# Side-chain choices in a nanobody against a YbgC/FadM thioesterase

The target was a YbgC/FadM family acyl-CoA thioesterase from Gammaproteobacteria, or possibly one domain of it. The site combined helical surfaces, neighboring loops and the edge of a beta sheet.

Target sequence: MQGIVYYANYLKYLERARTEYFRFAGFEQGELIEKQGIAFAVRAIKVDYLKPAKFNDELLVITKVAEVKGASLIFHQTIVRAHSKHEIINKAVIKVACLDAQSMKVKAIPTLMIEQLT

Starting nanobody: EVQLVESGGGLVQAGGSLRLFCAASGFTDTNPQMAWLRQAPGKRREWVATILKSGSLRYADSVKDRFTISRDNAKNTVSLQMNSLKPEDTAIYFCARKEVKKEGGKKVVAIYWGQGTQVTVSS

Folding the sequences together gives this model.
Amino acid sequence: MQGIVYYANYLKYLERARTEYFRFAGFEQGELIEKQGIAFAVRAIKVDYLKPAKFNDELLVITKVAEVKGASLIFHQTIVRAHSKHEIINKAVIKVACLDAQSMKVKAIPTLMIEQLT
Amino acid sequence: EVQLVESGGGLVQAGGSLRLFCAASGFTDTNPQMAWLRQAPGKRREWVATILKSGSLRYADSVKDRFTISRDNAKNTVSLQMNSLKPEDTAIYFCARKEVKKEGGKKVVAIYWGQGTQVTVSS
């Protein structure tokens, strides 16, 4: 029996893709906290659920950085079916803030990091 | 339609060498930032090497002095020369490409990934 992916699971796929986006640039969340004293946290999520995905669907998460505002990144993410002409399942806009890992106050994204992420 | 295809993986004895290739098609940027990452069984995907638009190179500490990333912009390829291979280098190796586009007048950055190529280093 083919199951349908519940909407909460899409958030996990989106988060995994953002983690991989940072890894492409050479940034690992735990190392950022330990070595640079910063963390990235989600501040806002808007998700449009356009079509259901079945449990066994092969899905692709397209992840883009749309804006950088000193201390925040705006991601545009789209979930598509890998083998159906990239049929769109889900669209998301996600605001992520750069924080001081100890105080949890907003902190500017380091300039070198902006270069690697944009 | 854009596409990244890795090749050159295989089985090799410890101490040996392999060269991986990543062929890109359908992209318009002729001088992209590109990277190699790898995922060992049961582990998270880890960053291996990057070649920046400037031509500057970066390497993870675990592969520094053994691996060399290079890019041929005319052929739209990137390669990874892997020397002095160790069993812990066993992984699926992925190439990735940064693409900068404009959407609605805004700069948008996307990362494209290949399907990966298996490298197995026997002891």

Residues are numbered sequentially along each chain, without an antibody convention. At the start, side chains from the nanobody's CDR1, CDR3 and framework surrounded target F24, while CDR3 also ran beside the target strand carrying K64 and V65. All structures and binding effects described here were computed, not measured. Each design was built on the current lead, the best sequence up to that point.

## 1. K101->E

Binder K101, in CDR3, had no lasting contact with the target. Reversing its charge was predicted to improve binding greatly, and this design became the current lead. E101 formed a salt bridge with target K64, suggesting that an acid suited this basic neighborhood. Binder E103 also gained a hydrogen bond to target H76, and binder V109 a backbone hydrogen bond to target Y21.

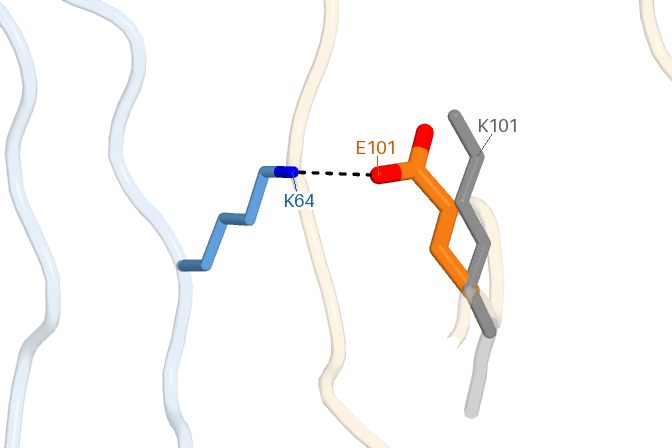
K101->E near target K64, with the old side chain gray, the new one orange and target residues blue. Dashes in these pictures mark polar contacts in a single prediction; the discussion ignores those that don't recur across predictions.

## 2. K106->V and K107->I

In CDR3, K106 formed a salt bridge with target E67, while K107 grazed target A66. The double mutant scored far below the current lead. It could not be placed reliably on the target, so neither mutation could be singled out.

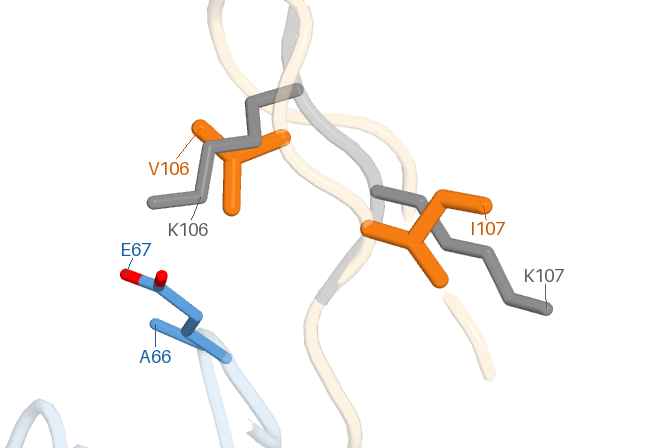
K106->V and K107->I with target A66 and E67.

## 3. K106->I

Here binder K106, the partner of target E67, was replaced alone. The calculation disfavored the change. Isoleucine only brushed target A66 and H76, probably too little to repay the lost charge pairing.

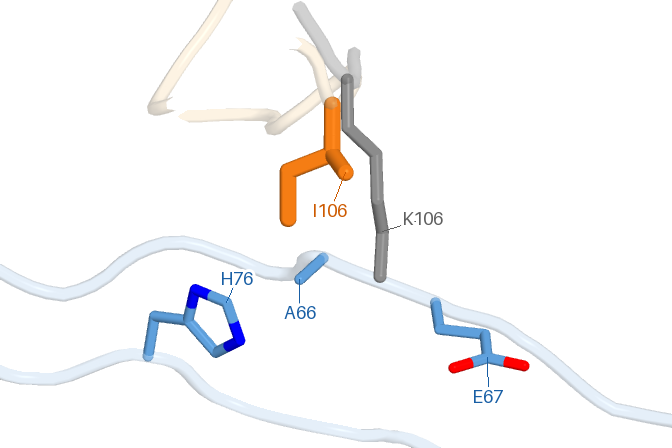
K106->I with target A66, E67 and H76.

## 4. M34->S and A110->V

M34 in CDR1 lightly touched target F24, and A110 in CDR3 rested against target K64. Together the mutations came out ahead in the prediction, and both were carried forward. Each position kept its contact. Binder K98 gained a hydrogen bond to the backbone of target E115, while binder E101 and K106 lost their salt bridges. Valine may have fitted the strand better, but its contribution was not separated from serine's.

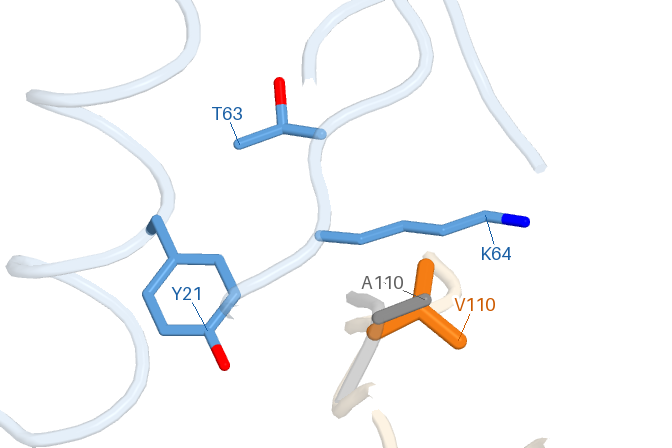
A110->V with target Y21, T63 and K64.

## 5. V109->I

V109 in CDR3 used its backbone to hydrogen-bond with target Y21 and V65, and it lay against target T118. Isoleucine was predicted to impair binding. The target V65 and T118 contacts survived, but the Y21 bond did not. The longer side chain may have fitted less comfortably beside the paired backbones.

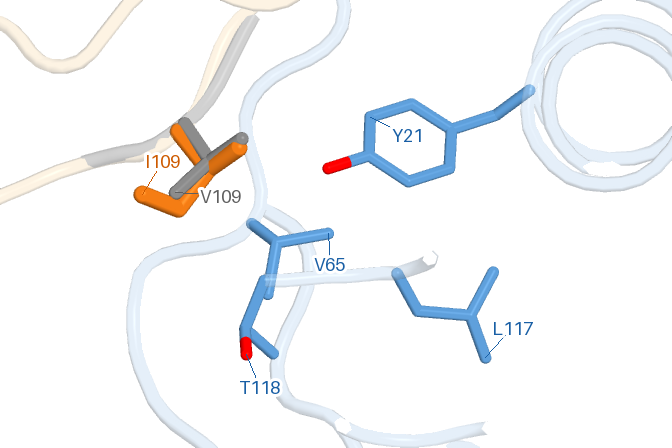
V109->I with target Y21, V65, L117 and T118.

## 6. R58->N

R58 in CDR2 made only glancing contact with target Q116. With asparagine, the design came out far behind in the prediction. N58 had no stable partner, and binder V109 lost its bond to target Y21. Arginine's reach or charge may have mattered, although its faint contact hardly explained so large an effect.

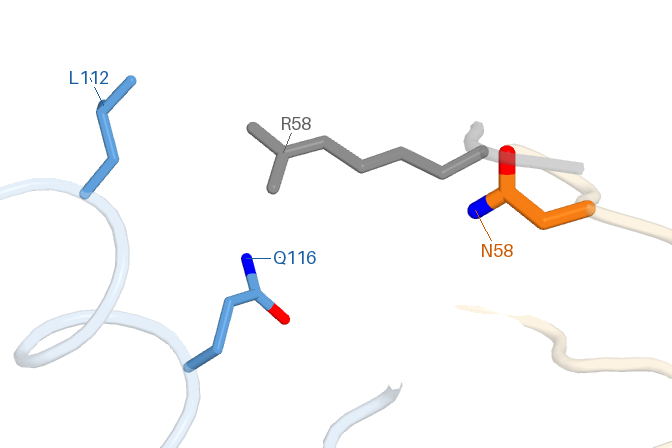
R58->N with target L112 and Q116.

## 7. L52->K and V109->I

L52 in CDR2 leaned on target Q116, while binder V109 contacted target Y21, V65 and T118. The pair of mutations was strongly disfavored by the calculation, and no dependable binding arrangement emerged. Because V109->I alone had cost less, the lysine probably added a penalty.

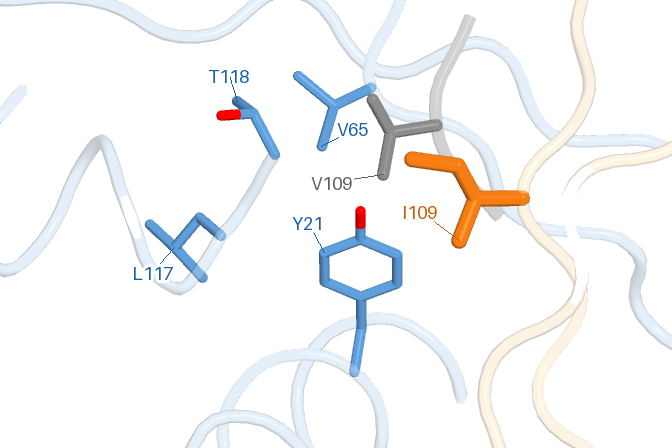
V109->I, from the double mutant, with target Y21, V65, L117 and T118.

## 8. K98->I

K98 in CDR3 lay against target F24 and hydrogen-bonded to the backbone of target E115 and T118. Isoleucine was predicted to be severely damaging. The placement of this variant was uncertain, but a side chain branched near the backbone may have fitted poorly beside the aromatic ring.

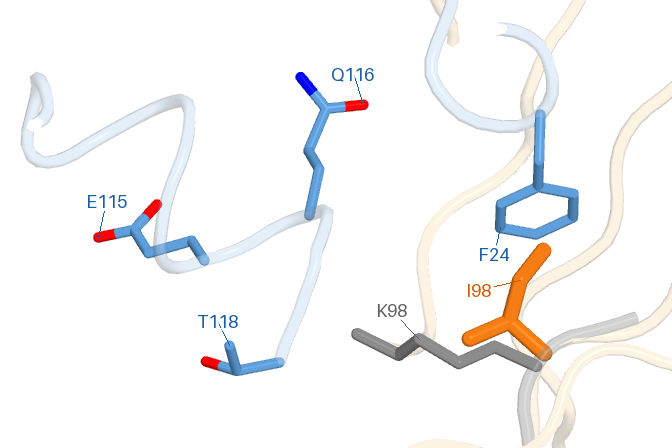
K98->I, overlaid on the earlier design's pose, with target F24, E115, Q116 and T118.

## 9. Q33->F and L52->I

Q33 in CDR1 contacted target F24, and L52 in CDR2 contacted target Q116. The design scored far below the current lead. F33 reached both target residues, but I52 scarcely met target Q116, and binder V109 lost its bond to target Y21. Added aromatic packing apparently could not offset a poorer fit, for which either mutation might have been responsible.

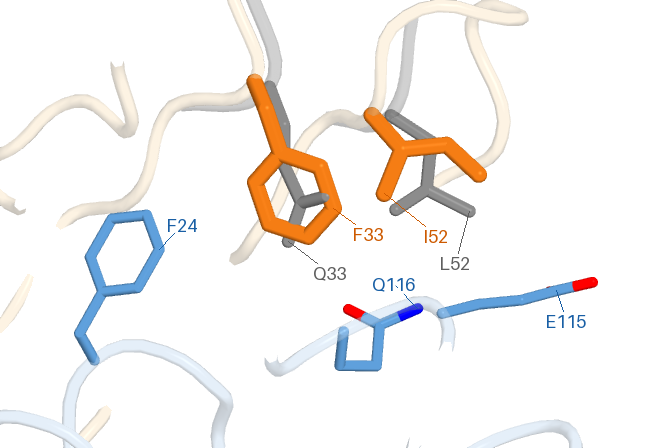
Q33->F and L52->I with target F24, E115 and Q116.

## 10. K98->N

This mutation put a short amide in place of binder K98, which reached target F24, E115 and T118. It was predicted to be tolerated, with essentially no change, and the current lead retained lysine. N98 kept the packing against target F24 but lost the hydrogen bonds, suggesting that those bonds were dispensable.

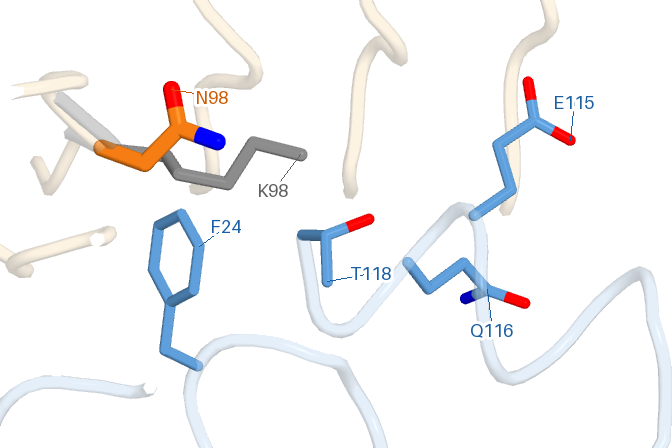
K98->N with target F24, E115, Q116 and T118.

## 11. K107->M

K107 in CDR3 skimmed target V65, A66 and T118. Methionine was predicted to impair binding sharply. It still brushed target V65 and A66, so the contacts offered little explanation. Loss of positive charge near target E67 and the chain's end was one possibility.

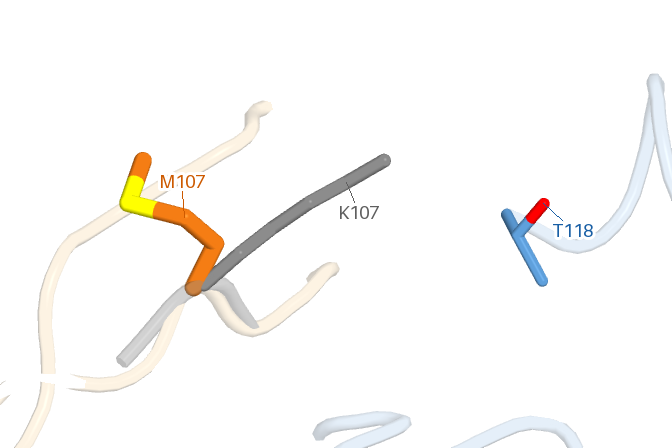
K107->M with target T118.

## 12. R97->W

R97 in CDR3 had marginal contact with target F24. The tryptophan variant came out behind in the prediction. Its contact with that residue remained marginal, so it apparently added bulk and removed a charge without gaining useful packing.

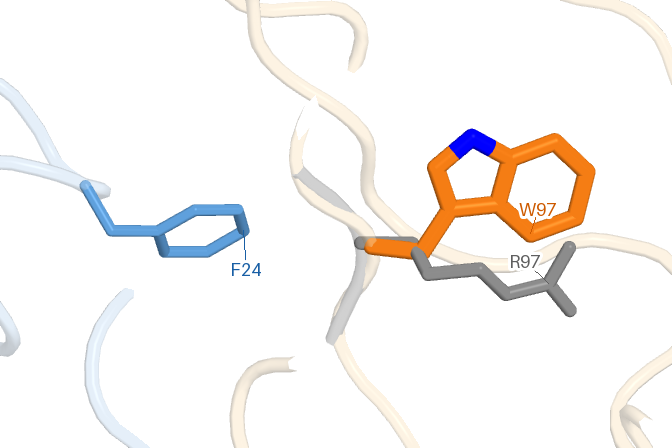
R97->W with target F24.

## 13. K98->T

Binder K98, which contacted target F24 and the backbone of target E115 and T118, was changed to threonine. This design scored below the current lead. T98 kept only the packing against target F24, and binder V109 lost its bond to target Y21, although CDR2 gained hydrogen bonds to target E115 and T118. Threonine and isoleucine both branch at the beta carbon, unlike the tolerated asparagine, making shape a plausible cause.

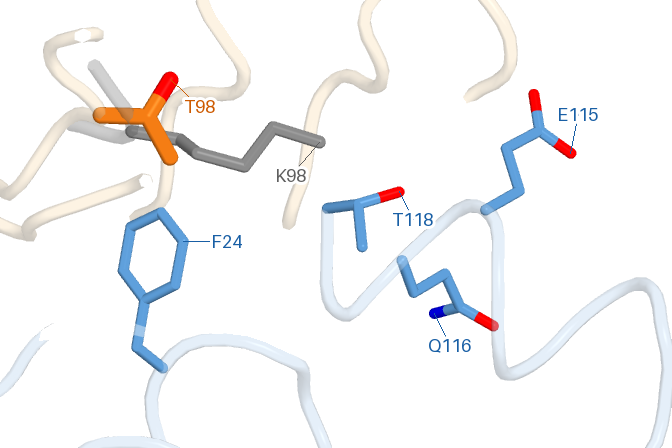
K98->T with target F24, E115, Q116 and T118.

## 14. V109->T

Binder V109, in contact with target Y21, V65 and T118, had a methyl group exchanged for a hydroxyl. The mutation was predicted to be advantageous and joined the current lead. T109 kept the backbone pairing with target V65 and the packing on target T118, which binder K98 again packed against too. The bond to target Y21 disappeared, as it had with isoleucine, so that loss could not explain the opposite outcomes. A compact, more polar side chain probably suited this position.

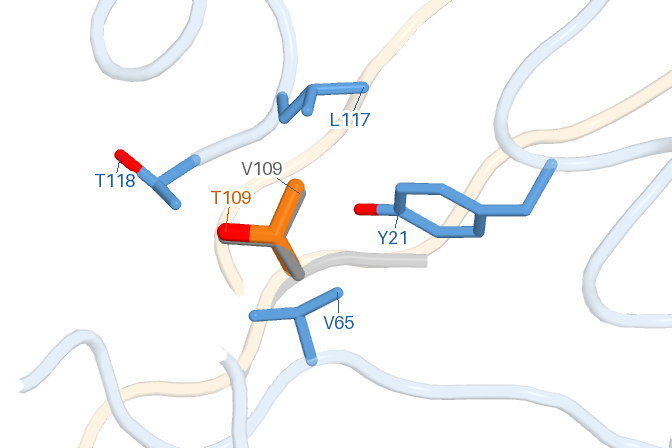
V109->T with target Y21, V65, L117 and T118.

## 15. A96->Y

A96, at the base of CDR3, sat against target F24. The calculation heavily disfavored tyrosine and gave no reliable complex. The large ring likely occupied space needed by the target's phenylalanine.

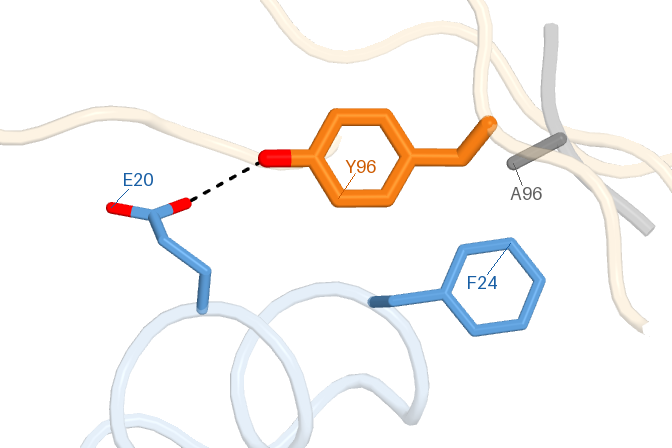
A96->Y with target E20 and F24.

## 16. R58->L

In the current lead, binder R58 now hydrogen-bonded to the backbone of target A25, and both bonded with and packed against target Q116. Leucine scored far below it. L58 made no persistent contact, and binder Q33 and L52 also lost their hold on target Q116. As with asparagine, the replacement seemed to lack arginine's reach and charged tip.

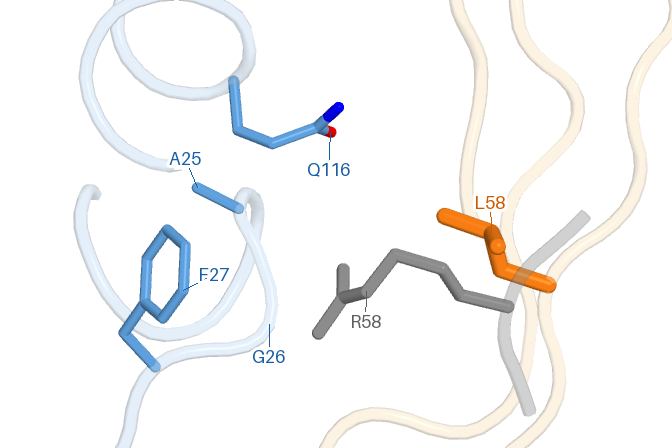
R58->L with target A25, G26, F27 and Q116.

## 17. A96->T and E103->D

Within CDR3, A96 touched target F24, while E103 formed a salt bridge with target K64 and a hydrogen bond with target H76. The combination was predicted to be highly damaging, and its binding geometry was unresolved. Crowding by threonine, the shorter reach of aspartate, or both could have been responsible.

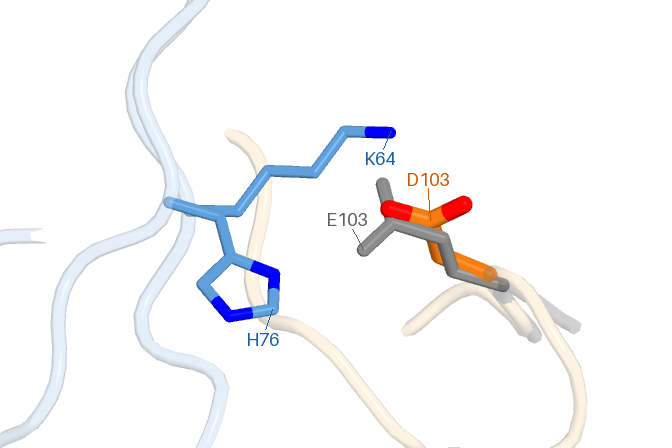
E103->D with target K64 and H76.

## 18. I111->V

I111 in CDR3 nestled against target Y21 and F24. Valine scored about level with the current lead and was not carried forward. It contacted both rings, suggesting that isoleucine's extra carbon contributed little.

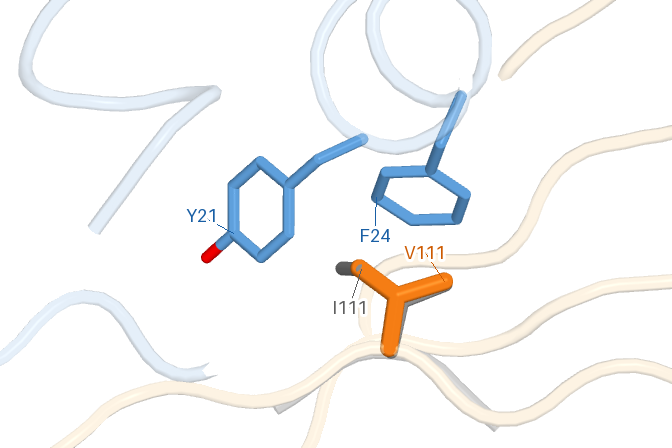
I111->V with target Y21 and F24.

## The final design and the target's preferences

Design 14 was the best overall. Carrying M34->S, K101->E, V109->T and A110->V, it scored far above the start, and its interface was modelled with confidence.

Final nanobody: EVQLVESGGGLVQAGGSLRLFCAASGFTDTNPQSAWLRQAPGKRREWVATILKSGSLRYADSVKDRFTISRDNAKNTVSLQMNSLKPEDTAIYFCARKEVEKEGGKKVTVIYWGQGTQVTVSS

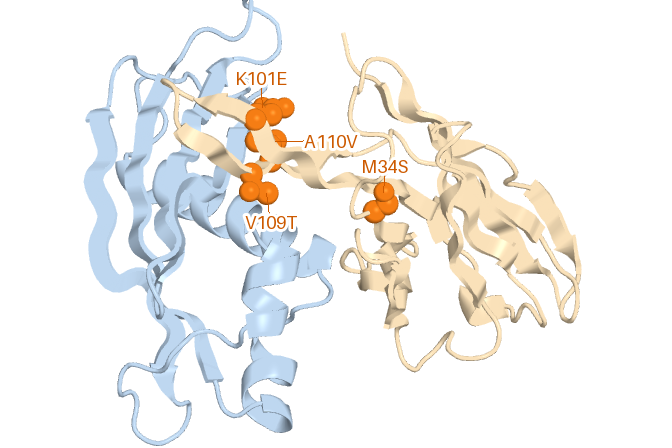
The final complex, with the target pale blue, the binder pale orange and side chains differing from the start as orange spheres.

The predictions favored a close-fitting pocket around target F24, formed by binder Q33, A35, L37, A96, K98, I111 and W113. Within it, they preferred a small residue at 96, accepted lysine or asparagine at 98, and allowed isoleucine or valine at 111.

Along the target strand, they favored a compact, polar threonine at binder 109, with its backbone paired to target V65. Glutamates at binder 101 and 103 suited the region around target K64, although only E103 kept its salt bridge in the final model. Near target Q116, the preferred arrangement was binder Q33, L52 and the long, hydrogen-bonding R58.

The calculations argued against bulky rings at binder 96 and 97, beta branching at 98, enlargement at 109, shorter neutral residues at 58, and hydrophobic replacements for K106 and K107.